Interviewer: The target is a bacterial sulfotransferase domain-containing protein.

Target sequence: MPDTAINLSPLVSAHLENIEEHLETKSYIECGHPNWAWMPYLVNRFRGRIRIIHLTRHPVPTSYSWLTHGAFQAPILPHIPPKILLTPFDDGIRFEEYQPNWDKLSAFEKCLFYWSEVNAFACELESGCDIPWLRLRSEDLFEGGGLAQLLDFLDLPENEELAGQRRKVVDKFRYVAVEWADWRIINEHPQTVEIAARLGYDLEDIDDAALRRRYLPSISSKN

Starting minibinder sequence: MFFDDDVFLELSSSPDDEVVVLTDDDDDDDVFDLDVSGSPKKNELIVILSAGGSIRIKFNDSS

Co-folded model of the target and the binder:
């Protein structure tokens, strides 16, 4: 008889126990894409001992960034599997209206879908739980007072902005030819527009020339 | 990939032994390095829930 009250996979159980052991004497910070799948387990296990920083970025440059890392694109090398971040056919998604025409969408549009899904999940989690929560735009970290908000949220008493004010552009793409898209296609994706507005983004806040300089394939580094 | 349990970043060791940081930023091209003094509250889990940008925080314990 399948009683799901104690039915955690060994991998999940090991991860939770590892965090628990470290928390006996230390703080534990976790960031990265696997966190999205872990969140229900983390909230349930560490209620009362958890804080969440929801770090956002504008959907357009974010989607170009993912394209330069091969998201939703055919692999350059035949032994490397395609990088599929999320599809509307996966369990637990919100935007099922993407199912009928998914195969006709560009990789950029599929990135907009992924951006919308993860940020919608974060917004639902924020409203649905009583956990200390900071929502912070990465764009505001060094120019909009975001660093001060972050330090205050972490209960750090000093402003170390000079030592910690480093913006680092890390180009991790591997010469993947980016399928260029006119980012204005975002206006055909009302879920993305709606979530962007909720997160405080203005679509007119885009410097098109800067985007092209950074993400257009002709900006590949020379040998 | 979002639900791929086989892909984990290795746990990064904290320089000050009081903070453990697990980071997966291979897919992000905007990484913000922060050097801060002090340490966060002990016995607390902090989750940075992000897509498209990453923060790496180095805590320097000044005593």
């Amino acid at each position: 008889m399948p009683d799901t009250a104690i039915n955690l996979s060994p991998l999940v159980s090991a991860h939770l126990e590892n965090i628990e052991e470290h928390l006996e004497t230390k703080s534990y910070i976790e960031c990265g894409h696997p966190n999205w799948a872990w969140m229900p387990y983390l909230v349930n296990r560490f209620r009362g001992r958890i804080r969440i920083i929801h770090l956002t970025r504008h959907p357009v440059p974010t989607s170009y960034s993912w394209l330069t890392h091969g998201a939703f694109q055919a692999p350059i090398l035949p032994h490397i599997p395609p990088k599929i971040l999320l599809t509307p056919f996966d369990d637990g998604i919100r935007f099922e209206e993407y199912q009928p025409n998914w195969d006709k969408l560009s990789a950029f549009e599929k990135c907009l879908f992924y951006w919308s899904e993860v940020n919608a999940f974060a917004c639902e989690l924020e409203s649905g739980c009583d956990i200390p929560w900071l929502r912070l735009r990465s764009e505001d970290l060094f120019e909009g007072g975001g660093l001060a908000q972050l330090l205050d949220f972490l209960d750090l008493p000093e402003n170390e902005e000079l030592a910690g004010q480093r913006r680092k552009v890390v180009d991790k793409f591997r010469y993947v030819a980016v399928e260029w898209a006119d980012w204005r296609i975002i206006n055909e994706h009302p879920q993305t527009v709606e979530i962007a507005a909720r997160l405080g983004y203005d679509l007119e806040d885009i410097d098109d020339a800067a985007l092209r300089r950074r993400y257009l394939p002709s900006i590949s580094s020379k040998n | 990939m979002f639900f791929d349990d086989d892909v984990f970043l290795e746990l990064s060791s904290s320089p000050d032994d009081e903070v453990v940081v697990l980071t997966d930023d291979d897919d992000d091209d905007d990484v913000f390095d922060l050097d801060v003094s002090g340490s966060p509250k002990k016995n607390e889990l902090i989750v940075i829930l992000s897509a498209g940008g990453s923060i790496r925080i180095k805590f320097n314990d000044s005593s």

All structures and binding outcomes here are computed predictions, not laboratory measurements.

How would you classify the effect on binding of the binder mutations Leu22Val, Thr23Met, Asp27Ser and Gly52Val?

Designer: Predicted binding decreases, so the starting design remains the running best. Shortened to valine, position 22 keeps its backbone hydrogen bonds but no longer reaches target Glu30. Met23 only grazes target Cys31, and Ser27 gives up a salt bridge to target Lys83. These losses may outweigh Val52's new packing against target Thr62 and Trp66.

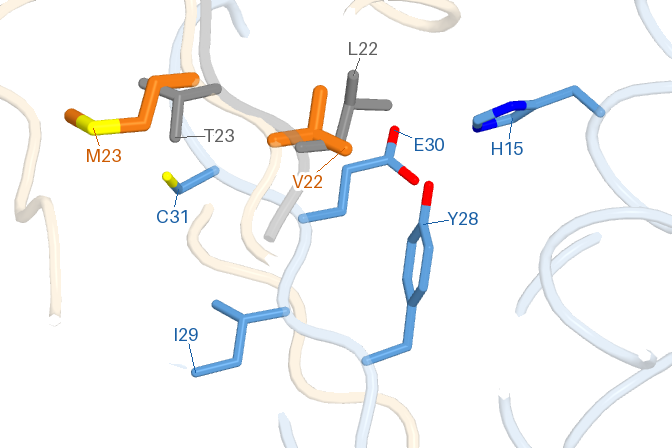
Leu22Val and Thr23Met near target Tyr28, Glu30 and Cys31, with old side chains gray, new ones orange and target residues blue. Dashes in these pictures mark polar contacts in a single prediction; some don't hold up in repeat predictions, and the text doesn't count them.

Interviewer: Is binding preserved, improved or reduced after Val31Ala, Asn43Asp, Ala51Gln and Ile55Leu?

Designer: Reduced, in the prediction. Gln51 hydrogen-bonds to target Asn119, and Asp43 forms a salt bridge with target Arg49. However, Ala31 loses its backbone pairing with target Lys168 and its packing on Val170, while Leu55 loosens against target Leu55 and Leu141. The new polar contacts apparently don't compensate.

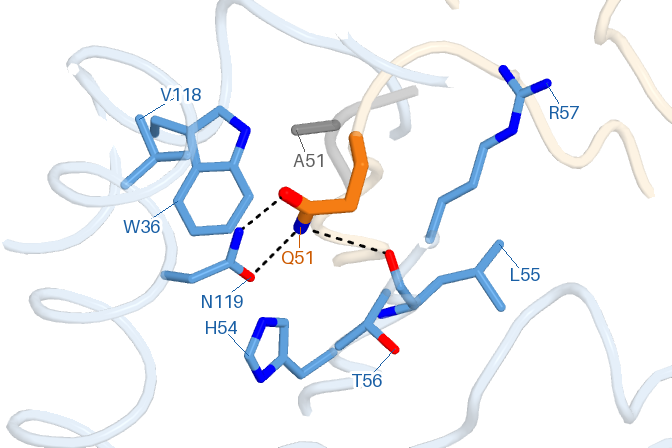
Ala51Gln with target Trp36, Leu55 and Asn119.

Interviewer: Which direction does binding move with Glu44Arg, Leu45Tyr, Leu49Met and Phe59Leu?

Designer: Downward, as modelled. Arg44 trades a salt bridge with target Arg51 for one with Asp155, and Tyr45 and Met49 reach more of the target's hydrophobic residues. But Leu59 lets go of target Ile29, and the binder shifts, losing backbone bonds to target Ser27 and Cys31. The bulkier side chains may disturb the strand pairing.

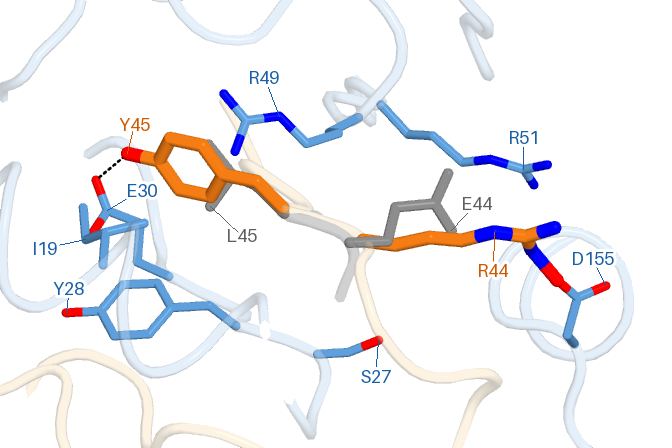
Leu45Tyr and Glu44Arg with target Tyr28, Glu30, Arg51 and Asp155.

Interviewer: Should the combination of Asp27Phe, Asn43Gly and Ala51Val be avoided?

Designer: No, it boosts predicted binding and becomes the running best. Phe27 exchanges the salt bridge for packing against target His33, Trp66, His69, Ile80 and Leu85. Where alanine touched only target Trp66, Val51 also meets Trp36, Trp115, Val118 and Asn119, and pairs with the target backbone. Gly43 keeps its backbone bond to target Lys26. Burying these largely nonpolar surfaces probably helps, though no mutation is isolated.

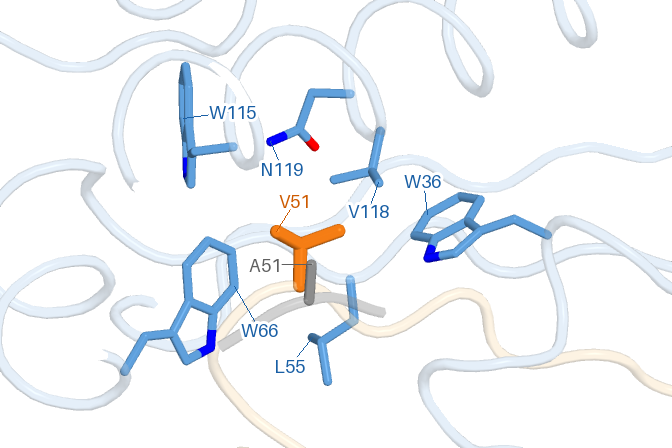
Ala51Val among target Trp36, Trp66, Trp115 and Val118.

Interviewer: Do Asp4Thr and Ser37Glu weaken or strengthen the binder's grip?

Designer: Neither; the predicted grip is essentially unchanged, and the running best stays. Position 4 is marginal before and after, and Glu37 merely brushes target Leu156 and Pro157 where serine lay against Asn159. Both loop positions seem peripheral.

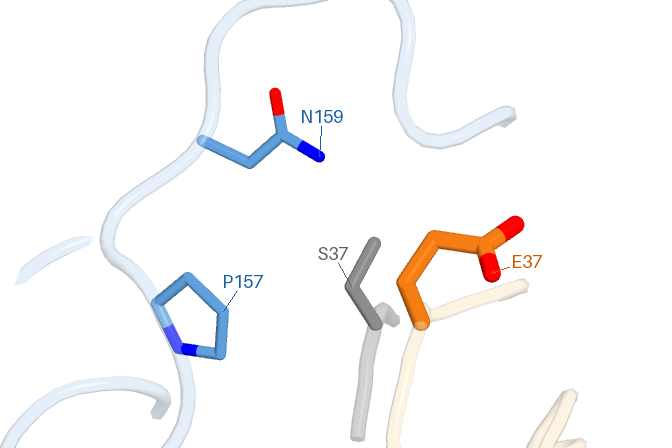
Ser37Glu near target Pro157 and Asn159.

Interviewer: Is binding increased, decreased or unchanged by Thr23Tyr and Phe32Leu?

Designer: About unchanged in the prediction, so neither is kept. Tyr23 rests on target Cys31 as threonine did. Leu32 loses target Ser138 but still covers Leu141, Phe142 and Arg167, suggesting that this patch needs a hydrophobic partner without requiring a ring.

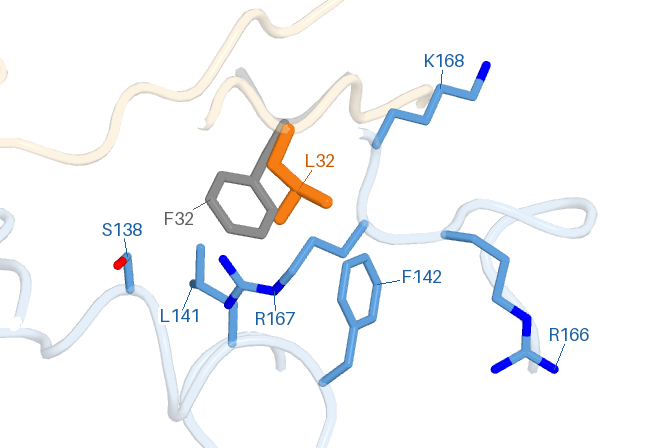
Phe32Leu with target Ser138, Leu141, Phe142 and Arg167.

Interviewer: Do Glu18Ser, Asp24Phe, Asp35Val and Pro40Met preserve, improve or reduce binding?

Designer: They improve predicted binding, and all are carried into the new running best. Asp24 had only glancing contacts, whereas Phe24 lies against target Glu30, Pro34 and Trp38 and restores the backbone bond to Cys31. Met40 reaches target Ile29 and Leu154. Ser18 keeps its backbone pairing, and Val35 drops a hydrogen bond to target Gln165. The added hydrophobic packing is a plausible cause, since proline and tryptophan both stack well against an aromatic ring.

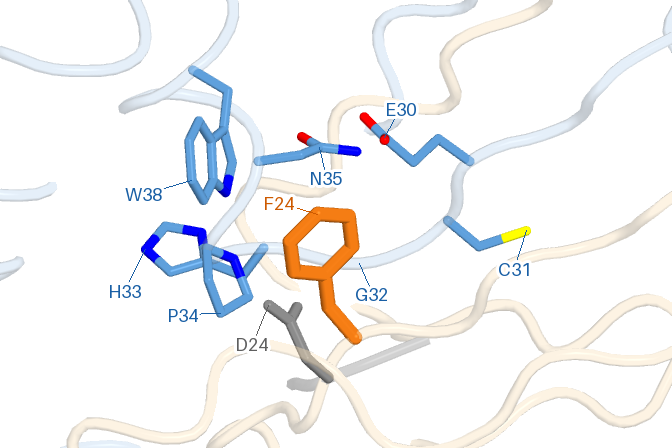
Asp24Phe with target Glu30, Cys31, Pro34 and Trp38.

Interviewer: Which way does binding go with Met1Ile, Ile48Phe, Gly53Ser and Ile55Leu?

Designer: It stays flat in the model, and the running best stands. Phe48 adds packing on target Ile29 and Leu150 but loses a backbone bond to Gly32. Ser53 settles against target Arg57, Leu55 again loosens its hold, and Ile1 hardly engages. Gains and losses may cancel.

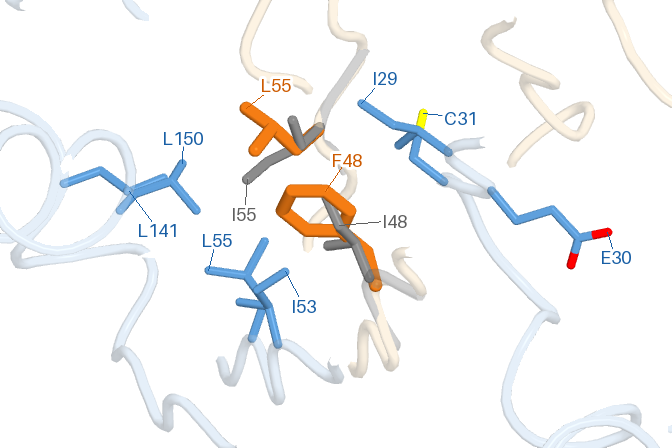
Ile48Phe and Ile55Leu with target Ile29, Ile53, Leu141 and Leu150.

Interviewer: Should a design avoid combining Met1Ser, Val21Trp, Asp26Ile and Leu45Phe?

Designer: Yes, predicted binding drops sharply. Ile26 cannot make aspartate's hydrogen bond to the backbone of target His33, and meets Ile84 instead. Trp21 adds target Cys31, Phe45 swaps target Leu42 for Ile19 and Leu23, and Ser1 makes no lasting contact. Binder Leu22 and Phe24 both lose packing, so the larger rings may crowd the paired strands.

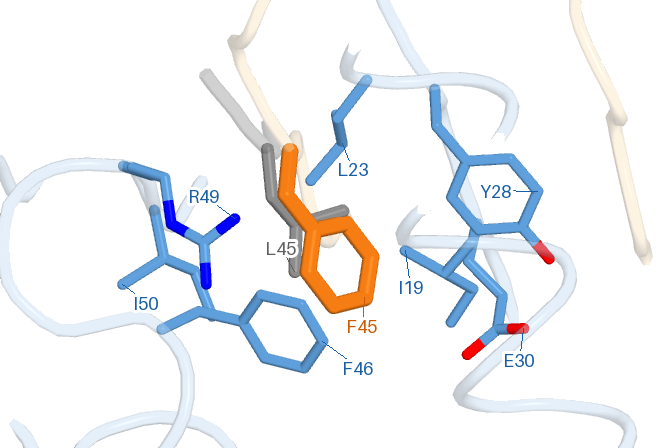
Leu45Phe with target Ile19, Leu23, Tyr28 and Phe46.

Interviewer: Is the grip weaker or stronger with Asp4Glu and Asp25Glu?

Designer: Much weaker, by prediction. Position 4 has no stable contact either way, and position 25 loses only a faint touch on target Pro34 and Lys172. Binder Phe24 does part from target Trp38, but the contacts don't explain so large a drop.

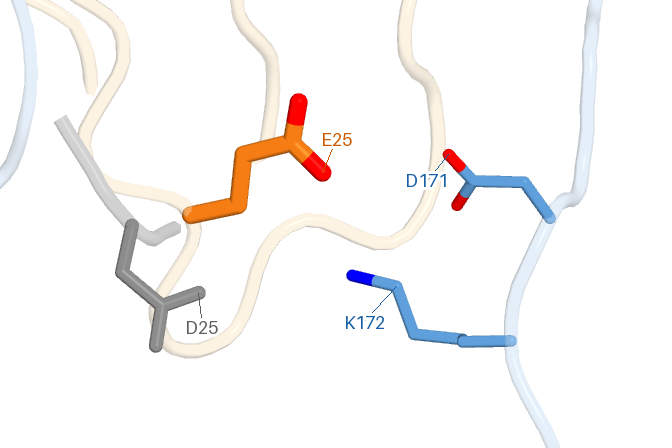
Asp25Glu near target Asp171 and Lys172.

Interviewer: How would you classify Leu22Asp, Phe24Trp and Phe27Trp?

Designer: As a large decrease in predicted binding. Asp22 loses leucine's packing on target Tyr28 and Glu30, along with its backbone bonds to Ile29 and Cys31. Trp24 leaves target Trp38 for Ile80, Pro81 and Ile84 and also unpairs from Cys31, while Trp27 stays against target His33, Trp66 and His69. Aspartate is a poor strand former, and the broken pairing is a likely cause.

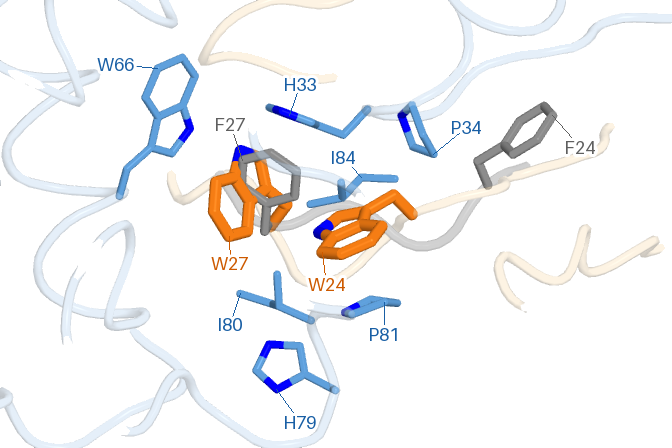
Phe27Trp and Phe24Trp with target His33, Pro34, Trp66 and Ile80.

Interviewer: Is binding preserved, improved or reduced following Phe8Leu and Gly52Glu?

Designer: Greatly reduced, as computed. Position 8 stays off the target. Unlike glycine, Glu52 forms a salt bridge with target Arg57 and hydrogen bonds to Ser65 and Trp66, but binder Asp28 and Asp29 lose their own bridges to that arginine. The extra acid may simply displace existing partners.

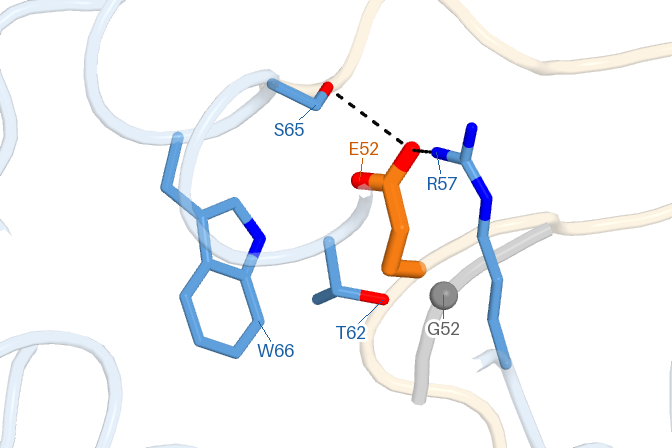
Gly52Glu with target Arg57, Thr62, Ser65 and Trp66.

Interviewer: Where does binding move with Asp5Tyr, Phe27Tyr and Phe59Met?

Designer: Downward in the prediction. Tyr5 gains contact with target Trp38, and Tyr27 adds hydrogen bonds to target His33 and Tyr114. Met59, though, loses phenylalanine's packing on target Ile29 and Leu156. Leucine also lost contact there, so this patch may need the ring's reach.

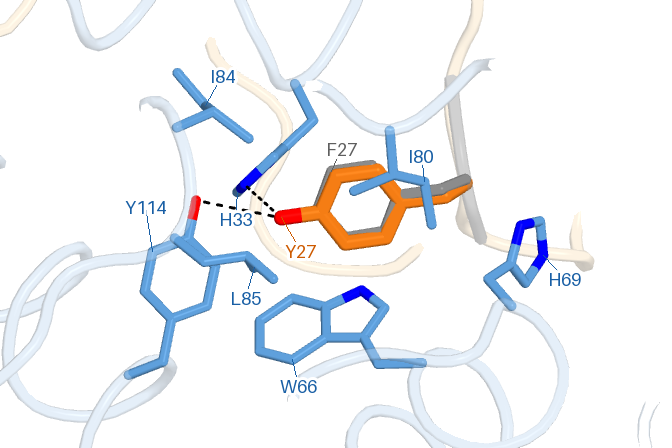
Phe27Tyr with target His33, Trp66, His69 and Tyr114.

Interviewer: Should Leu11Ile, Val36Ala and Ile57Leu be avoided?

Designer: Not necessarily; they're predicted to be neutral together, though they aren't kept. Position 11 remains off the interface. Ala36 gives up valine's packing on target Leu151 and Leu156, which Leu57's new contact with target Ile29 may offset.

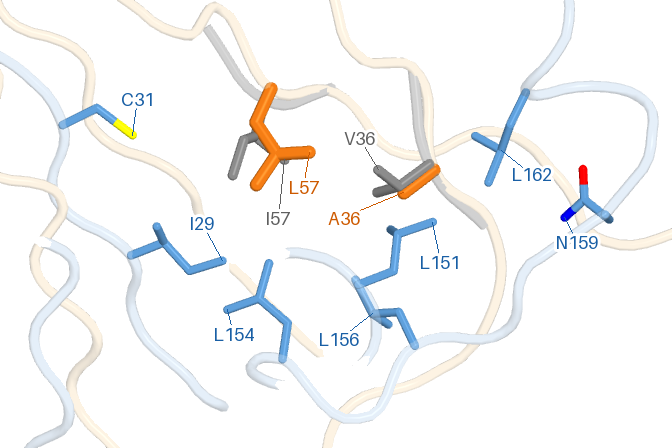
Val36Ala and Ile57Leu with target Ile29, Leu151 and Leu156.

Interviewer: Do Ser18Asp and Leu22Arg loosen or tighten the grip?

Designer: They loosen it, in the model. Asp18 keeps the backbone bond to target Ser27. Arg22 keeps its strand pairing and hydrogen-bonds to target Tyr28, but no longer lies against Glu30. Nearby, binder Val20 parts from target Lys26. These modest changes don't show which mutation is responsible.

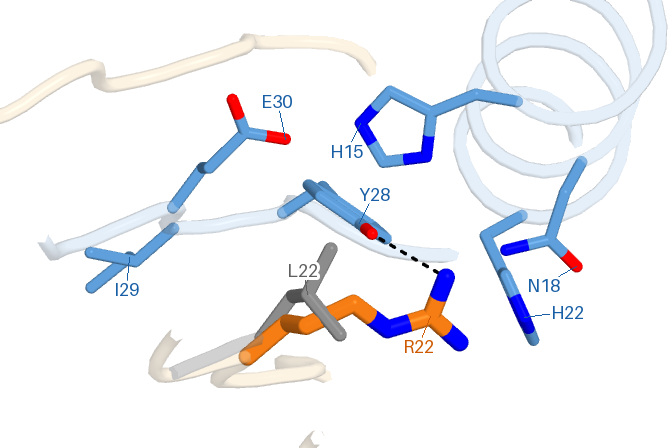
Leu22Arg near target His15, Asn18, Tyr28 and Glu30.

Interviewer: Is binding increased, decreased or unchanged with Asp28Glu, Asp30Glu, Lys42Ile and Gly52Phe?

Designer: Decreased, by prediction. Glu28 loses the salt bridge to target Arg57, whereas Glu30 retains its bridges and Ile42 packs as lysine did. Phe52 presses against target Leu55, Thr56, Arg57 and Ser138. Valine, glutamate and phenylalanine at binder position 52 all accompany declines, hinting that a side chain there interferes with the neighboring polar network.

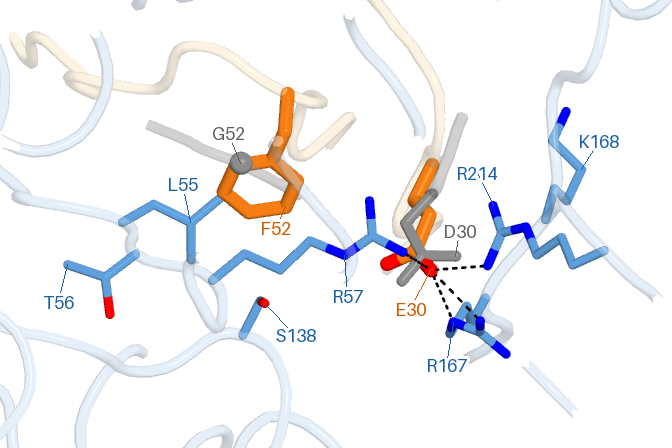
Asp30Glu and Gly52Phe with target Arg57, Ser138, Arg167 and Arg214.

Interviewer: Do Phe2Tyr, Val47Thr and Ile55Trp leave binding preserved, improved or reduced?

Designer: Predicted binding is reduced, although each adds a contact: Tyr2 with target Pro81, Thr47 with target Asn35 and Trp55 with target Leu150. The contacts don't explain the decline. One possibility is that threonine's hydroxyl is poorly suited to the nonpolar surroundings of target Met39, Leu42 and Ile50.

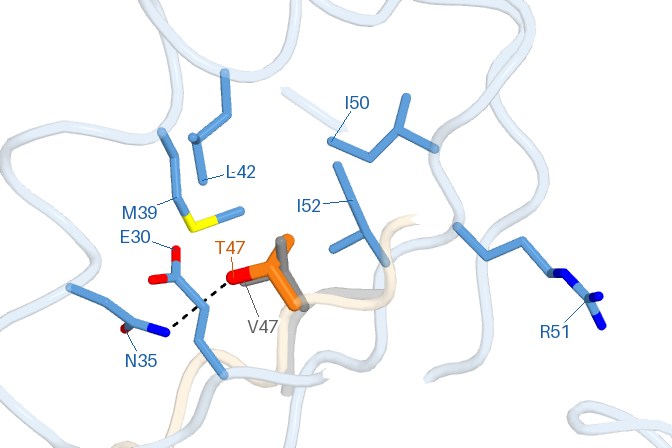
Val47Thr with target Asn35, Met39, Leu42 and Ile50.

Interviewer: Which direction does binding take with Leu22Arg and Glu44Arg?

Designer: Upward in the prediction, making this the running best. Arg22 keeps its backbone pairing, now packs on target His15 as well as Tyr28, and hydrogen-bonds to target Asn18 and Tyr28. Arg44 replaces the salt bridge to target Arg51 with one to Asp155, while lying against Arg51 despite their like charges. Each mutation appeared earlier in a variant that fared worse, so their value seems to depend on the accompanying changes.

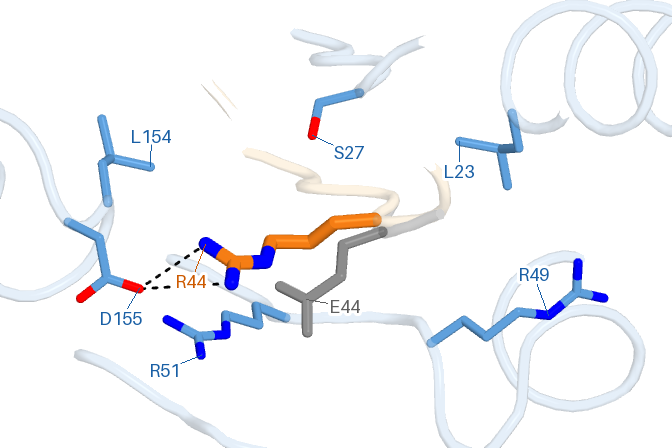
Glu44Arg with target Ser27, Arg51 and Asp155.

Interviewer: Which design is best overall?

Designer: That one, with a confidently modelled interface and far better predicted binding than the start. It carries Glu18Ser, Leu22Arg, Asp24Phe, Asp27Phe, Asp35Val, Pro40Met, Asn43Gly, Glu44Arg and Ala51Val.

Final sequence: MFFDDDVFLELSSSPDDSVVVRTFDDFDDDVFDLVVSGSMKKGRLIVILSVGGSIRIKFNDSS

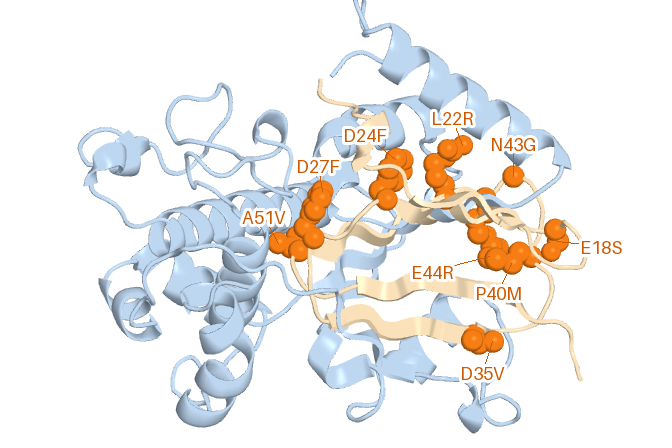
The final complex, with the target pale blue, the binder pale orange and side chains that differ from the start as orange spheres.

Interviewer: What does this target want from a binder?

Designer: The predictions favor strand pairing first. Binder residues 18 to 24 run along target Ser27 to Cys31, while binder residues 44 to 51 pair with target Tyr28, Glu30 and the stretch from Arg49 to Arg57.

Around that backbone, they favor hydrophobic side chains: phenylalanine at binder 24 against target Pro34 and Trp38, phenylalanine at 27 near target Ile80, valine at 51 against target Trp66 and Val118, and phenylalanine at 59 on target Ile29. Binder Leu45, Val47, Leu49 and Ile55 supply aliphatic packing, while positions 32 and 48 appear to accept either aliphatic or aromatic residues.

Charge is favored in specific places: aspartates at binder 28 to 30 facing target Arg57 and Arg214, and arginines at 22 and 44 together, reaching target Asn18 and Asp155.

The variants with lower predicted binding suggest avoiding aspartate at binder 22, larger rings at 21, 24 and 45, replacement of Gly52, and changes to the aspartates at 25, 26 and 28. Those mutations all came in groups, so each warning is an inference. Extra contacts alone often bring no predicted gain, especially when strand pairing or existing salt bridges are lost.